Reshaping a nanobody against beta-hydroxyacyl-ACP dehydratase

The starting design is a 125-residue nanobody that rests its CDR2 and CDR3 loops against a beta-hydroxyacyl-ACP dehydratase from Hyphomicrobiales. All structures and binding effects here are computed, and none has been checked by experiment.

Starting nanobody: DVQLVESGGGLVQPGGSLRLSCAASGRTFSDYAMGWFRQAPGKEREFVVAINFRGLRYDAVSLEGRFTISRDNAKNTVYLQINSLRPEDTAVYYCASTRTGNVRKLIDPKYYDYWGQGTLVTVSS

Target: MRLEYFQMLDGIERLDTAGSICAIASVPAASSVFEGHFPGHPIVPGVLLLETMAQASGYMLLALDGFRRMPFFAKATEVNFRSFVRPGDRLSIEAERVHDGSGYVVTRGTIRRGGARVCDAQMMFRLVAFPSPELERHVRSEGVRLSFLSPAEASDG

This is the structural model for those sequences.
Amino acid sequence: MRLEYFQMLDGIERLDTAGSICAIASVPAASSVFEGHFPGHPIVPGVLLLETMAQASGYMLLALDGFRRMPFFAKATEVNFRSFVRPGDRLSIEAERVHDGSGYVVTRGTIRRGGARVCDAQMMFRLVAFPSPELERHVRSEGVRLSFLSPAEASDG
Amino acid sequence: DVQLVESGGGLVQPGGSLRLSCAASGRTFSDYAMGWFRQAPGKEREFVVAINFRGLRYDAVSLEGRFTISRDNAKNTVYLQINSLRPEDTAVYYCASTRTGNVRKLIDPKYYDYWGQGTLVTVSS
């Protein structure tokens, strides 16, 4: 994880073709986020845990769509923060598609530490055309980093 | 050129387990995504699981997580662990390789460049 850059996932372990994903992340020992949240008591902000689940959902949807459309995070509901997450924690992030609507997809996400749930949420995404070629290239380069695409496929339209 | 050889097939009872192996020979095994497909008598070849060149695993939903792929790049070998075997799992199981990471292509046999000869799994009471 690089919290200050919103790069929340370190890798993907599994993708189910029906619409589920398992991702991993390790919380860094140091970050500028922890200098302010909180001094002497570093805790990952709950909003960044929500972002982590949203990224797992978003990359699942991208991979299943062949990186053709961009999932924009439109709504979160039933968001629960159950335990503090601290530097050095190793996280598993699970997301699943629970509804595939007209132009919208609903997912459910869960973050675990050692099998215990630390947070969960329901999220809604709008699938739209990429707003720019620059954003598409960035998302595809993340697809290569996370192993959804080969380097040759990073430039594939 | 890649040559693929499956092994580990056989006769098992329902509820049993098997581990299939796929030994690869030839160039740069670590550059390939590897897939397992199966073909029951009178049916089309169907996707089971795949693992890409960096270890991301892709599962078919209909198999309910009973099939687990893994790879050992040092031994140029891919494994398929099959648990809770059912009679409908009876098929010839094929190992295959491709250079794509795209999930829509990984589930489609026509995007695989190299194929093994297959190993028969029979599940009977």

Numbering runs sequentially along each chain, without an antibody scheme. In CDR2, Arg57 and Asp59 pair their backbones with the target strand carrying Glu13 and Leu15 and with Thr17 just beyond it, while binder residues 52 to 56 meet the target loop from Ser147 to Ser150. CDR3 reaches target Ala63, Asp65 and Glu153. Every mutant alters the nanobody, starting from the parent sequence, the best design so far.

Is p.Phe53Gln + p.Leu56Asn + p.Arg104Glu an upgrade? Phe53 touches target Ser150, Leu56 covers target Ile12, Glu13, Arg14 and Phe148, and Arg104 hydrogen-bonds to the backbone of target Asp65. No, it is a predicted downgrade, with no reliable placement on the target. Losing two hydrophobic side chains may hurt, but the three effects cannot be separated.

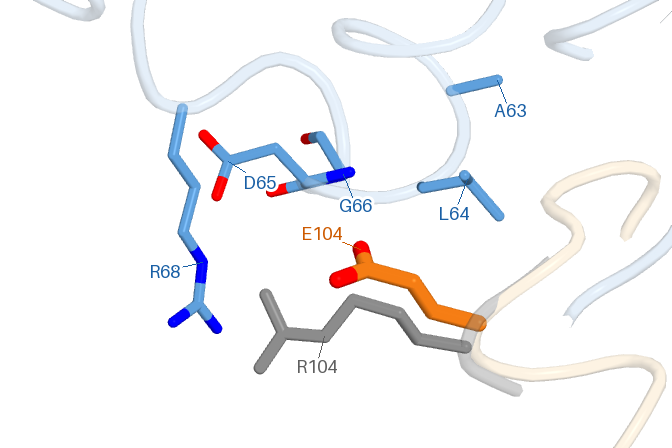
The p.Arg104Glu substitution is overlaid on the parent pose near target Asp65 and Arg68, with the old side chain gray, the new one orange and target residues blue. Throughout, dashed lines are the polar contacts of just the one model drawn; the text goes by what most predictions agree on, which may be fewer bonds.

What's the binding verdict on p.Leu56Ile alone, at the leucine bridging the target strand and Phe148? Favorable: predicted binding is stronger, and this becomes the parent sequence. Ile56 touches target Ile12 and Ser147, and binder Val103 gains target Leu64. The different branching may let both loops settle better.

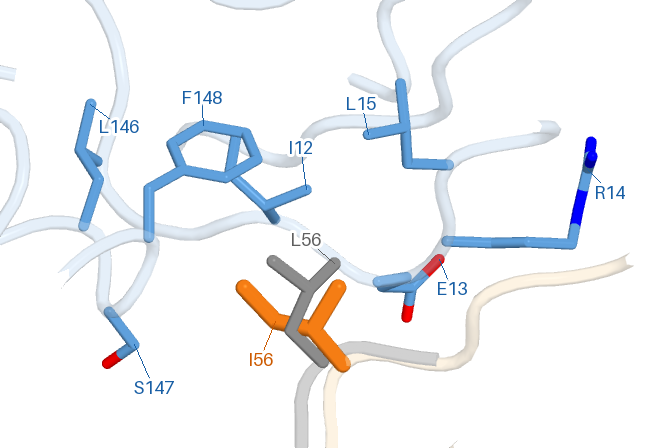
The p.Leu56Ile substitution is shown with target Ile12, Ser147 and Phe148.

Gain, loss or no change from p.Asn102Ser, where asparagine only grazes target Gly66, Phe148 and Glu153? A predicted loss. Serine brushes target Phe148, Leu149 and Glu153, and such faint contacts do not explain the decline.

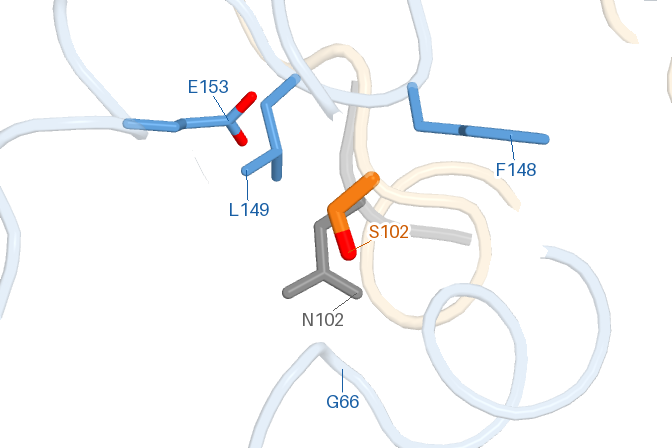
The p.Asn102Ser substitution appears among target Gly66, Phe148, Leu149 and Glu153.

Does p.Tyr58Pro, replacing a ring that lies against target Leu15, make this binder stickier? No, it is predicted to be far less sticky, with no dependable pose. Proline removes the aromatic surface and probably distorts the backbone that pairs with the target on either side.

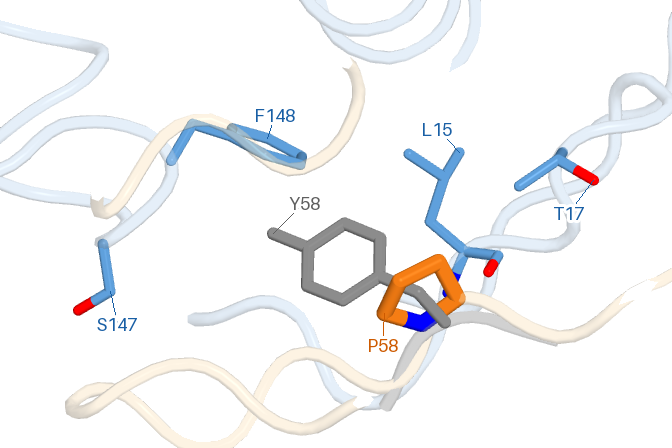
The p.Tyr58Pro substitution is overlaid on the parent pose beside target Leu15 and Thr17.

Is p.Ile56Phe, at the contact with target Ile12 and Ser147, tolerated without loss of affinity? Yes, predicted affinity is about unchanged, and Ile56 stays. The ring also reaches target Glu13, Arg14, Leu15 and Phe148, so touching more of the target need not help.

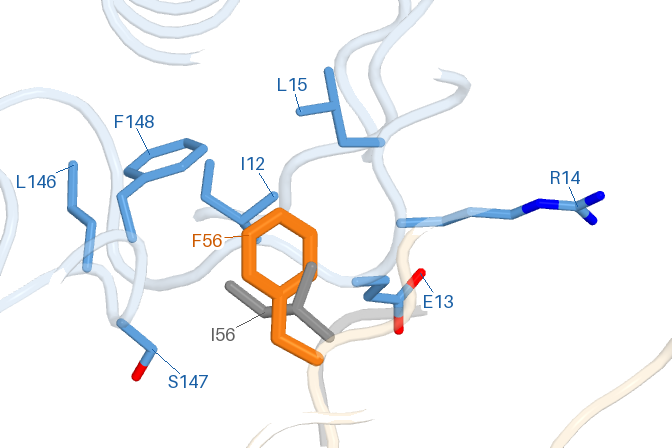
The p.Ile56Phe substitution is shown with target Ile12 to Leu15, Ser147 and Phe148.

If p.Ile56Tyr + p.Gly101Thr + p.Arg104Asn were made, would you call the result a stronger or weaker binder? Ile56 meets target Ile12 and Ser147, the Gly101 backbone hydrogen-bonds to target Glu153, and Arg104 lies along target Leu64 to Gly66, bonding to the Leu64 backbone. Far weaker, by prediction, and the pose is uncertain. Crowding at 101 or burying a hydroxyl at 56 could contribute, but neither is isolated.

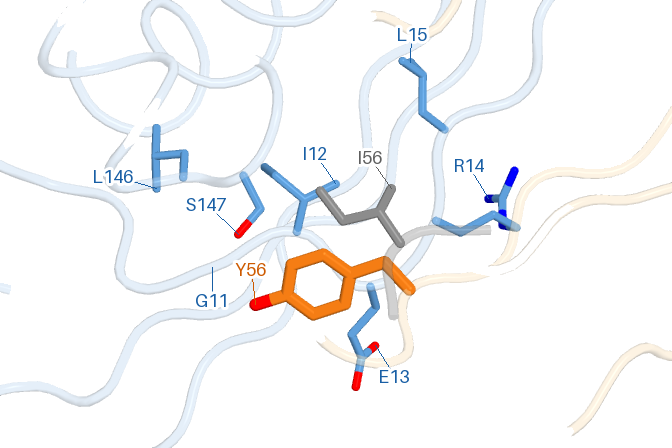
The p.Ile56Tyr substitution appears near target Ile12, Arg14 and Ser147.

Is p.Thr100Leu, which gives up a hydrogen bond to target Glu153, an upgrade? Yes, a predicted upgrade, and it is carried forward. Leucine rests against Glu153, which gains a salt bridge with binder Lys105 and a hydrogen bond from the backbone of binder Asn102. Asn102 also meets target Leu149. The glutamate seems to trade one polar partner for better ones.

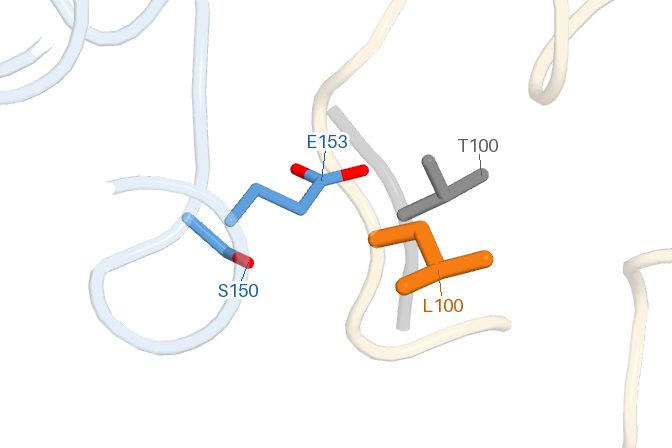
The p.Thr100Leu substitution is shown beside target Ser150 and Glu153.

What's the binding verdict on p.Arg104Gln, where arginine touches target Leu64 and Asp65 and sits near the like charge of target Arg68? Indifferent: no real change is predicted, so the parent sequence stands. Glutamine bonds to the target Leu64 backbone and touches Gly66, while binder Ile56 loses a contact with target Arg14. These shifts may offset any relief from charge repulsion.

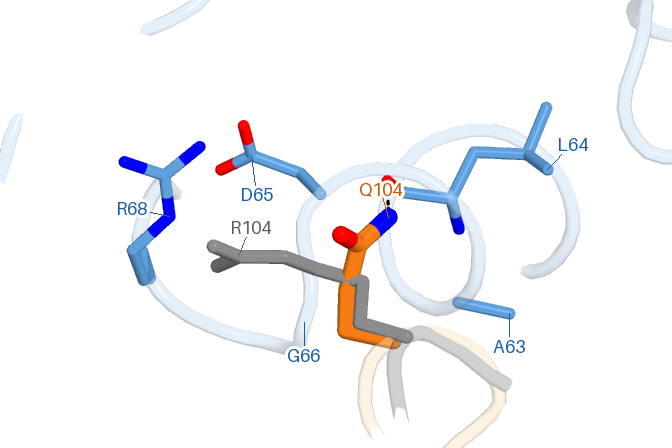
The p.Arg104Gln substitution appears with target Leu64, Gly66 and Arg68.

Gain, loss or no change from p.Ile56Glu, where isoleucine now meets target Ile12, Arg14 and Ser147? A large predicted loss, without a trustworthy pose. Despite the nearby arginine, a carboxylate probably pays too much to shed water against this partly hydrophobic patch.

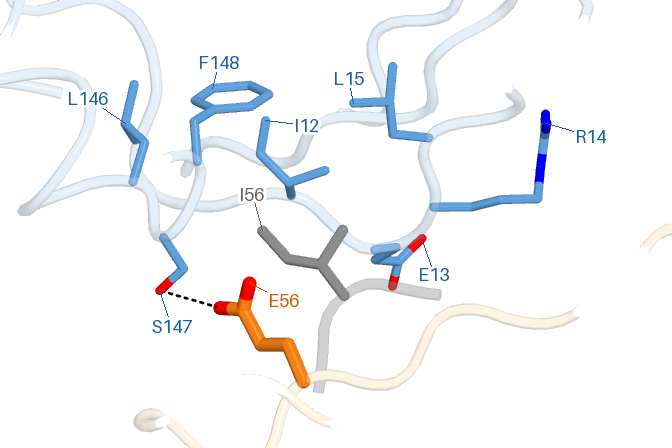
The p.Ile56Glu substitution is shown near target Ile12, Glu13 and Arg14.

Does p.Gly101Pro, at a backbone hydrogen bond to target Glu153, make this binder stickier? No, the modeled mutant is far less sticky and cannot be placed reliably. Proline has no amide hydrogen to donate and restricts the loop's shape, either of which could be responsible.

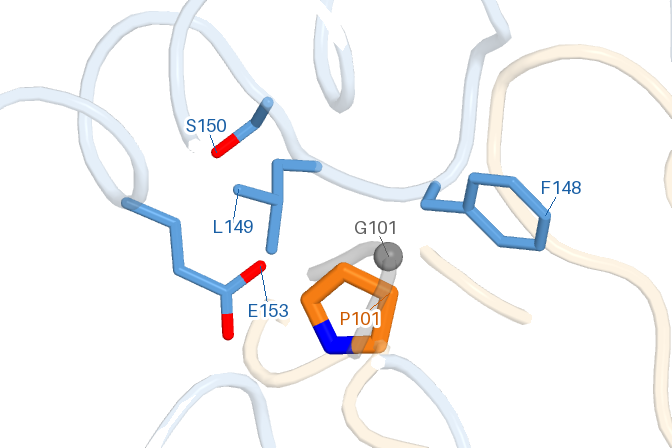
The p.Gly101Pro substitution appears beside target Phe148 to Ser150 and Glu153.

Is p.Leu100Gly, removing the side chain that leans on target Glu153, tolerated without loss of affinity? No, predicted affinity falls. Glycine hardly reaches Glu153. Binder Phe53 gains target Leu149, but binder Asn102 loses it, and Ile56 loses target Arg14. Leucine's bulk may help hold CDR3 in place.

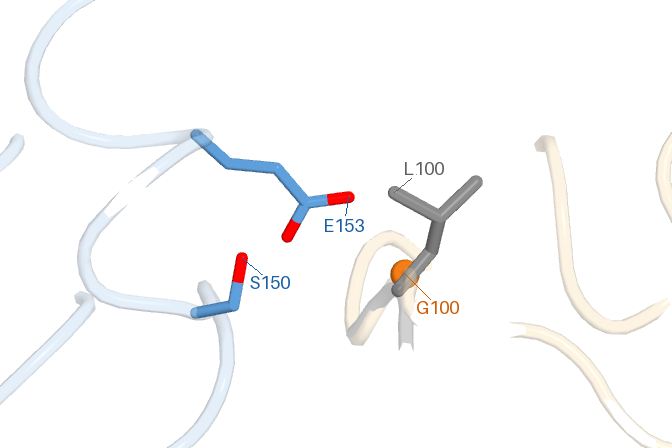
The p.Leu100Gly substitution is shown with target Ser150 and Glu153.

If p.Arg54Trp replaced the arginine resting on target Ser147, would you call the result a stronger or weaker binder? Far weaker is the prediction, with no convincing pose. A broad, rigid ring may not fit where a flexible chain does.

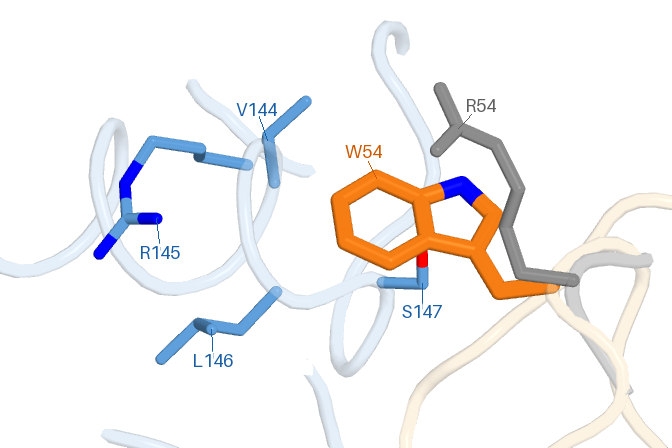
The p.Arg54Trp substitution is overlaid on the parent pose near target Val144 to Ser147.

Is p.Asn52Ser, at a hydrogen bond to the backbone of target Ser147, an upgrade? Yes, a computed upgrade, and it joins the parent sequence. Serine also bonds to Ser147. Binder Phe53 gains target Leu149, and binder Ile56 and Tyr58 gain target Phe148, although Ile56 leaves target Ser147 and Val103 leaves target Leu15. The shorter side chain plausibly draws CDR2 toward the target loop's hydrophobic residues.

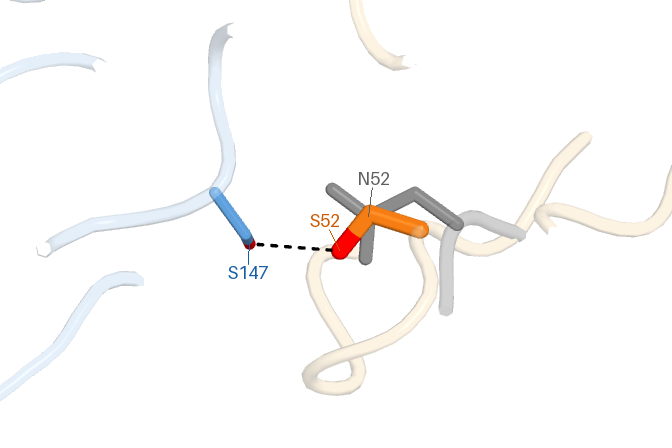
The p.Asn52Ser substitution appears next to target Ser147.

What's the binding verdict on p.Asp59Gly + p.Asn102Ser + p.Arg104Gln? Asp59 touches target Arg14 and pairs backbones with Leu15 and Thr17. Asn102 touches target Leu149 and bonds through its backbone to Phe148 and Glu153. Arg104 lies along target Leu64 to Gly66, near Arg68. Favorable: predicted binding is stronger, and all three are kept.

Gly59 loses the backbone pairing, while binder Tyr58 and Val103 lose target Phe148 and Ala63, respectively. However, Ser102 keeps the backbone bonds and adds a hydrogen bond to target Glu153, and neutral Gln104 bonds to the backbones of target Ala63 and Leu64. These gains may outweigh the losses. Neither p.Asn102Ser nor p.Arg104Gln helps alone in earlier parents, so context may matter, and no single substitution earns the credit.

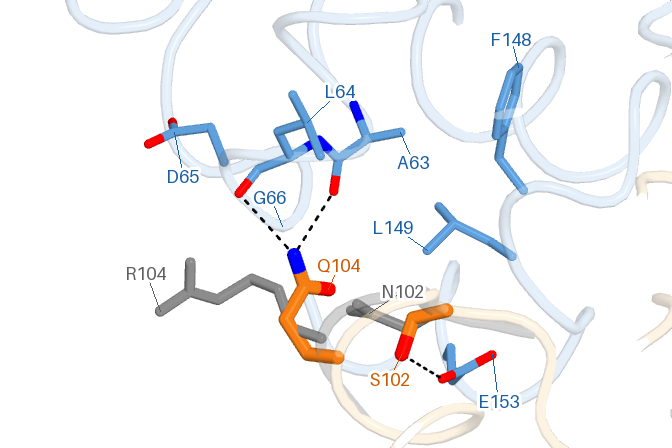
The p.Arg104Gln and p.Asn102Ser substitutions are shown with target Ala63, Leu64, Phe148 and Glu153.

Gain, loss or no change from p.Tyr58Lys + p.Gly59Leu + p.Arg99Thr? Tyr58 lies against target Leu15, Gly59 skims that same leucine, and Arg99 grazes target Ser150. A large predicted loss, with the placement unresolved. Losing the tyrosine ring is a plausible cause, as with proline at 58, but the other substitutions may contribute.

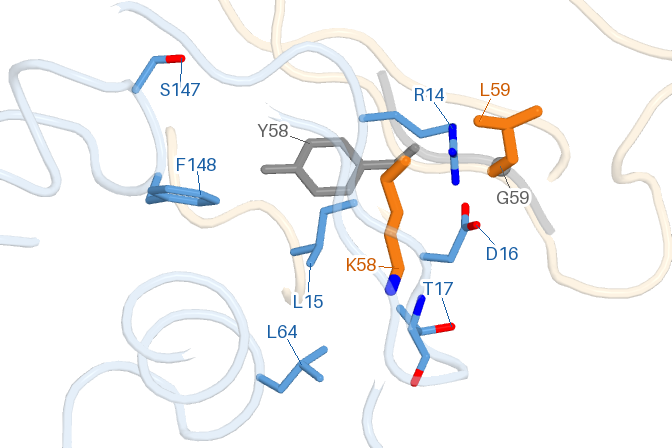
The p.Tyr58Lys and p.Gly59Leu substitutions are overlaid on the parent pose near target Arg14 to Thr17.

Does p.Arg54His, at the contact with target Ser147, make this binder stickier? No, it is predicted to be less sticky. Histidine still touches Ser147, so the contacts leave this unexplained, though both rings tried here fare worse than arginine.

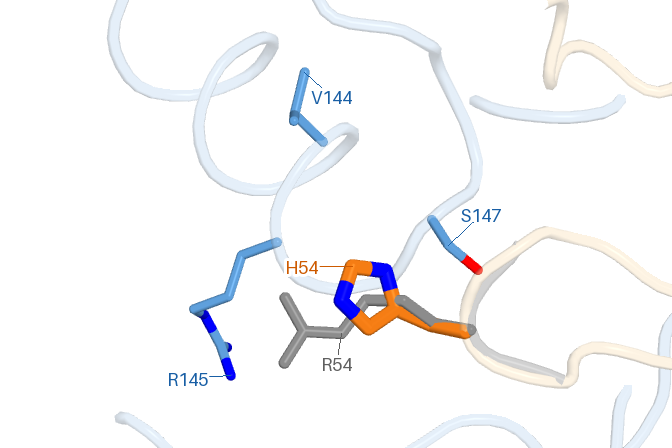
The p.Arg54His substitution appears with target Val144, Arg145 and Ser147.

The best design carries p.Asn52Ser + p.Leu56Ile + p.Asp59Gly + p.Thr100Leu + p.Asn102Ser + p.Arg104Gln. Its interface is modeled with confidence, and it is predicted to bind far better than the starting design.

Final nanobody: DVQLVESGGGLVQPGGSLRLSCAASGRTFSDYAMGWFRQAPGKEREFVVAISFRGIRYGAVSLEGRFTISRDNAKNTVYLQINSLRPEDTAVYYCASTRLGSVQKLIDPKYYDYWGQGTLVTVSS

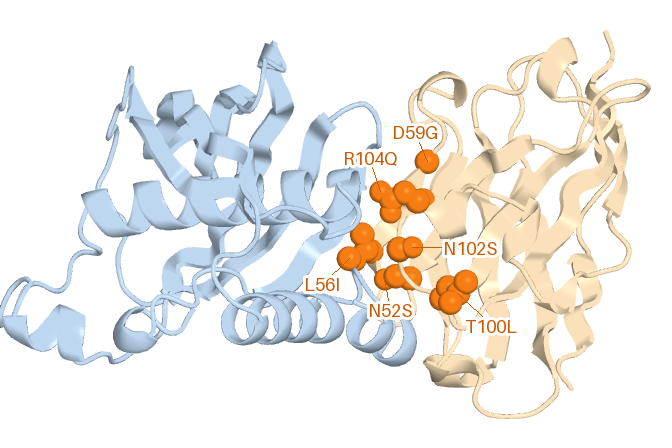
The whole final complex shows the target in pale blue and the binder in pale orange, with side chains that differ from the start as orange spheres.

In CDR2, the predictions favor backbone pairing between Arg57 and the target strand, flanked by a hydrophobic residue at 56 (isoleucine, or equally phenylalanine) and Tyr58 against target Leu15. They also favor a small hydrogen-bonding serine at 52 and a flexible arginine at 54, both facing target Ser147, with Phe53 lying along the same target loop.

In CDR3, they favor surrounding target Glu153 with leucine at 100, the backbone of glycine at 101 and the positive charge of Lys105. Polar Ser102 and neutral Gln104 are supported only as a set with Gly59. The predictions argue against proline at 58 or 101, negative charge at 56, tryptophan or histidine at 54, and glycine at 100.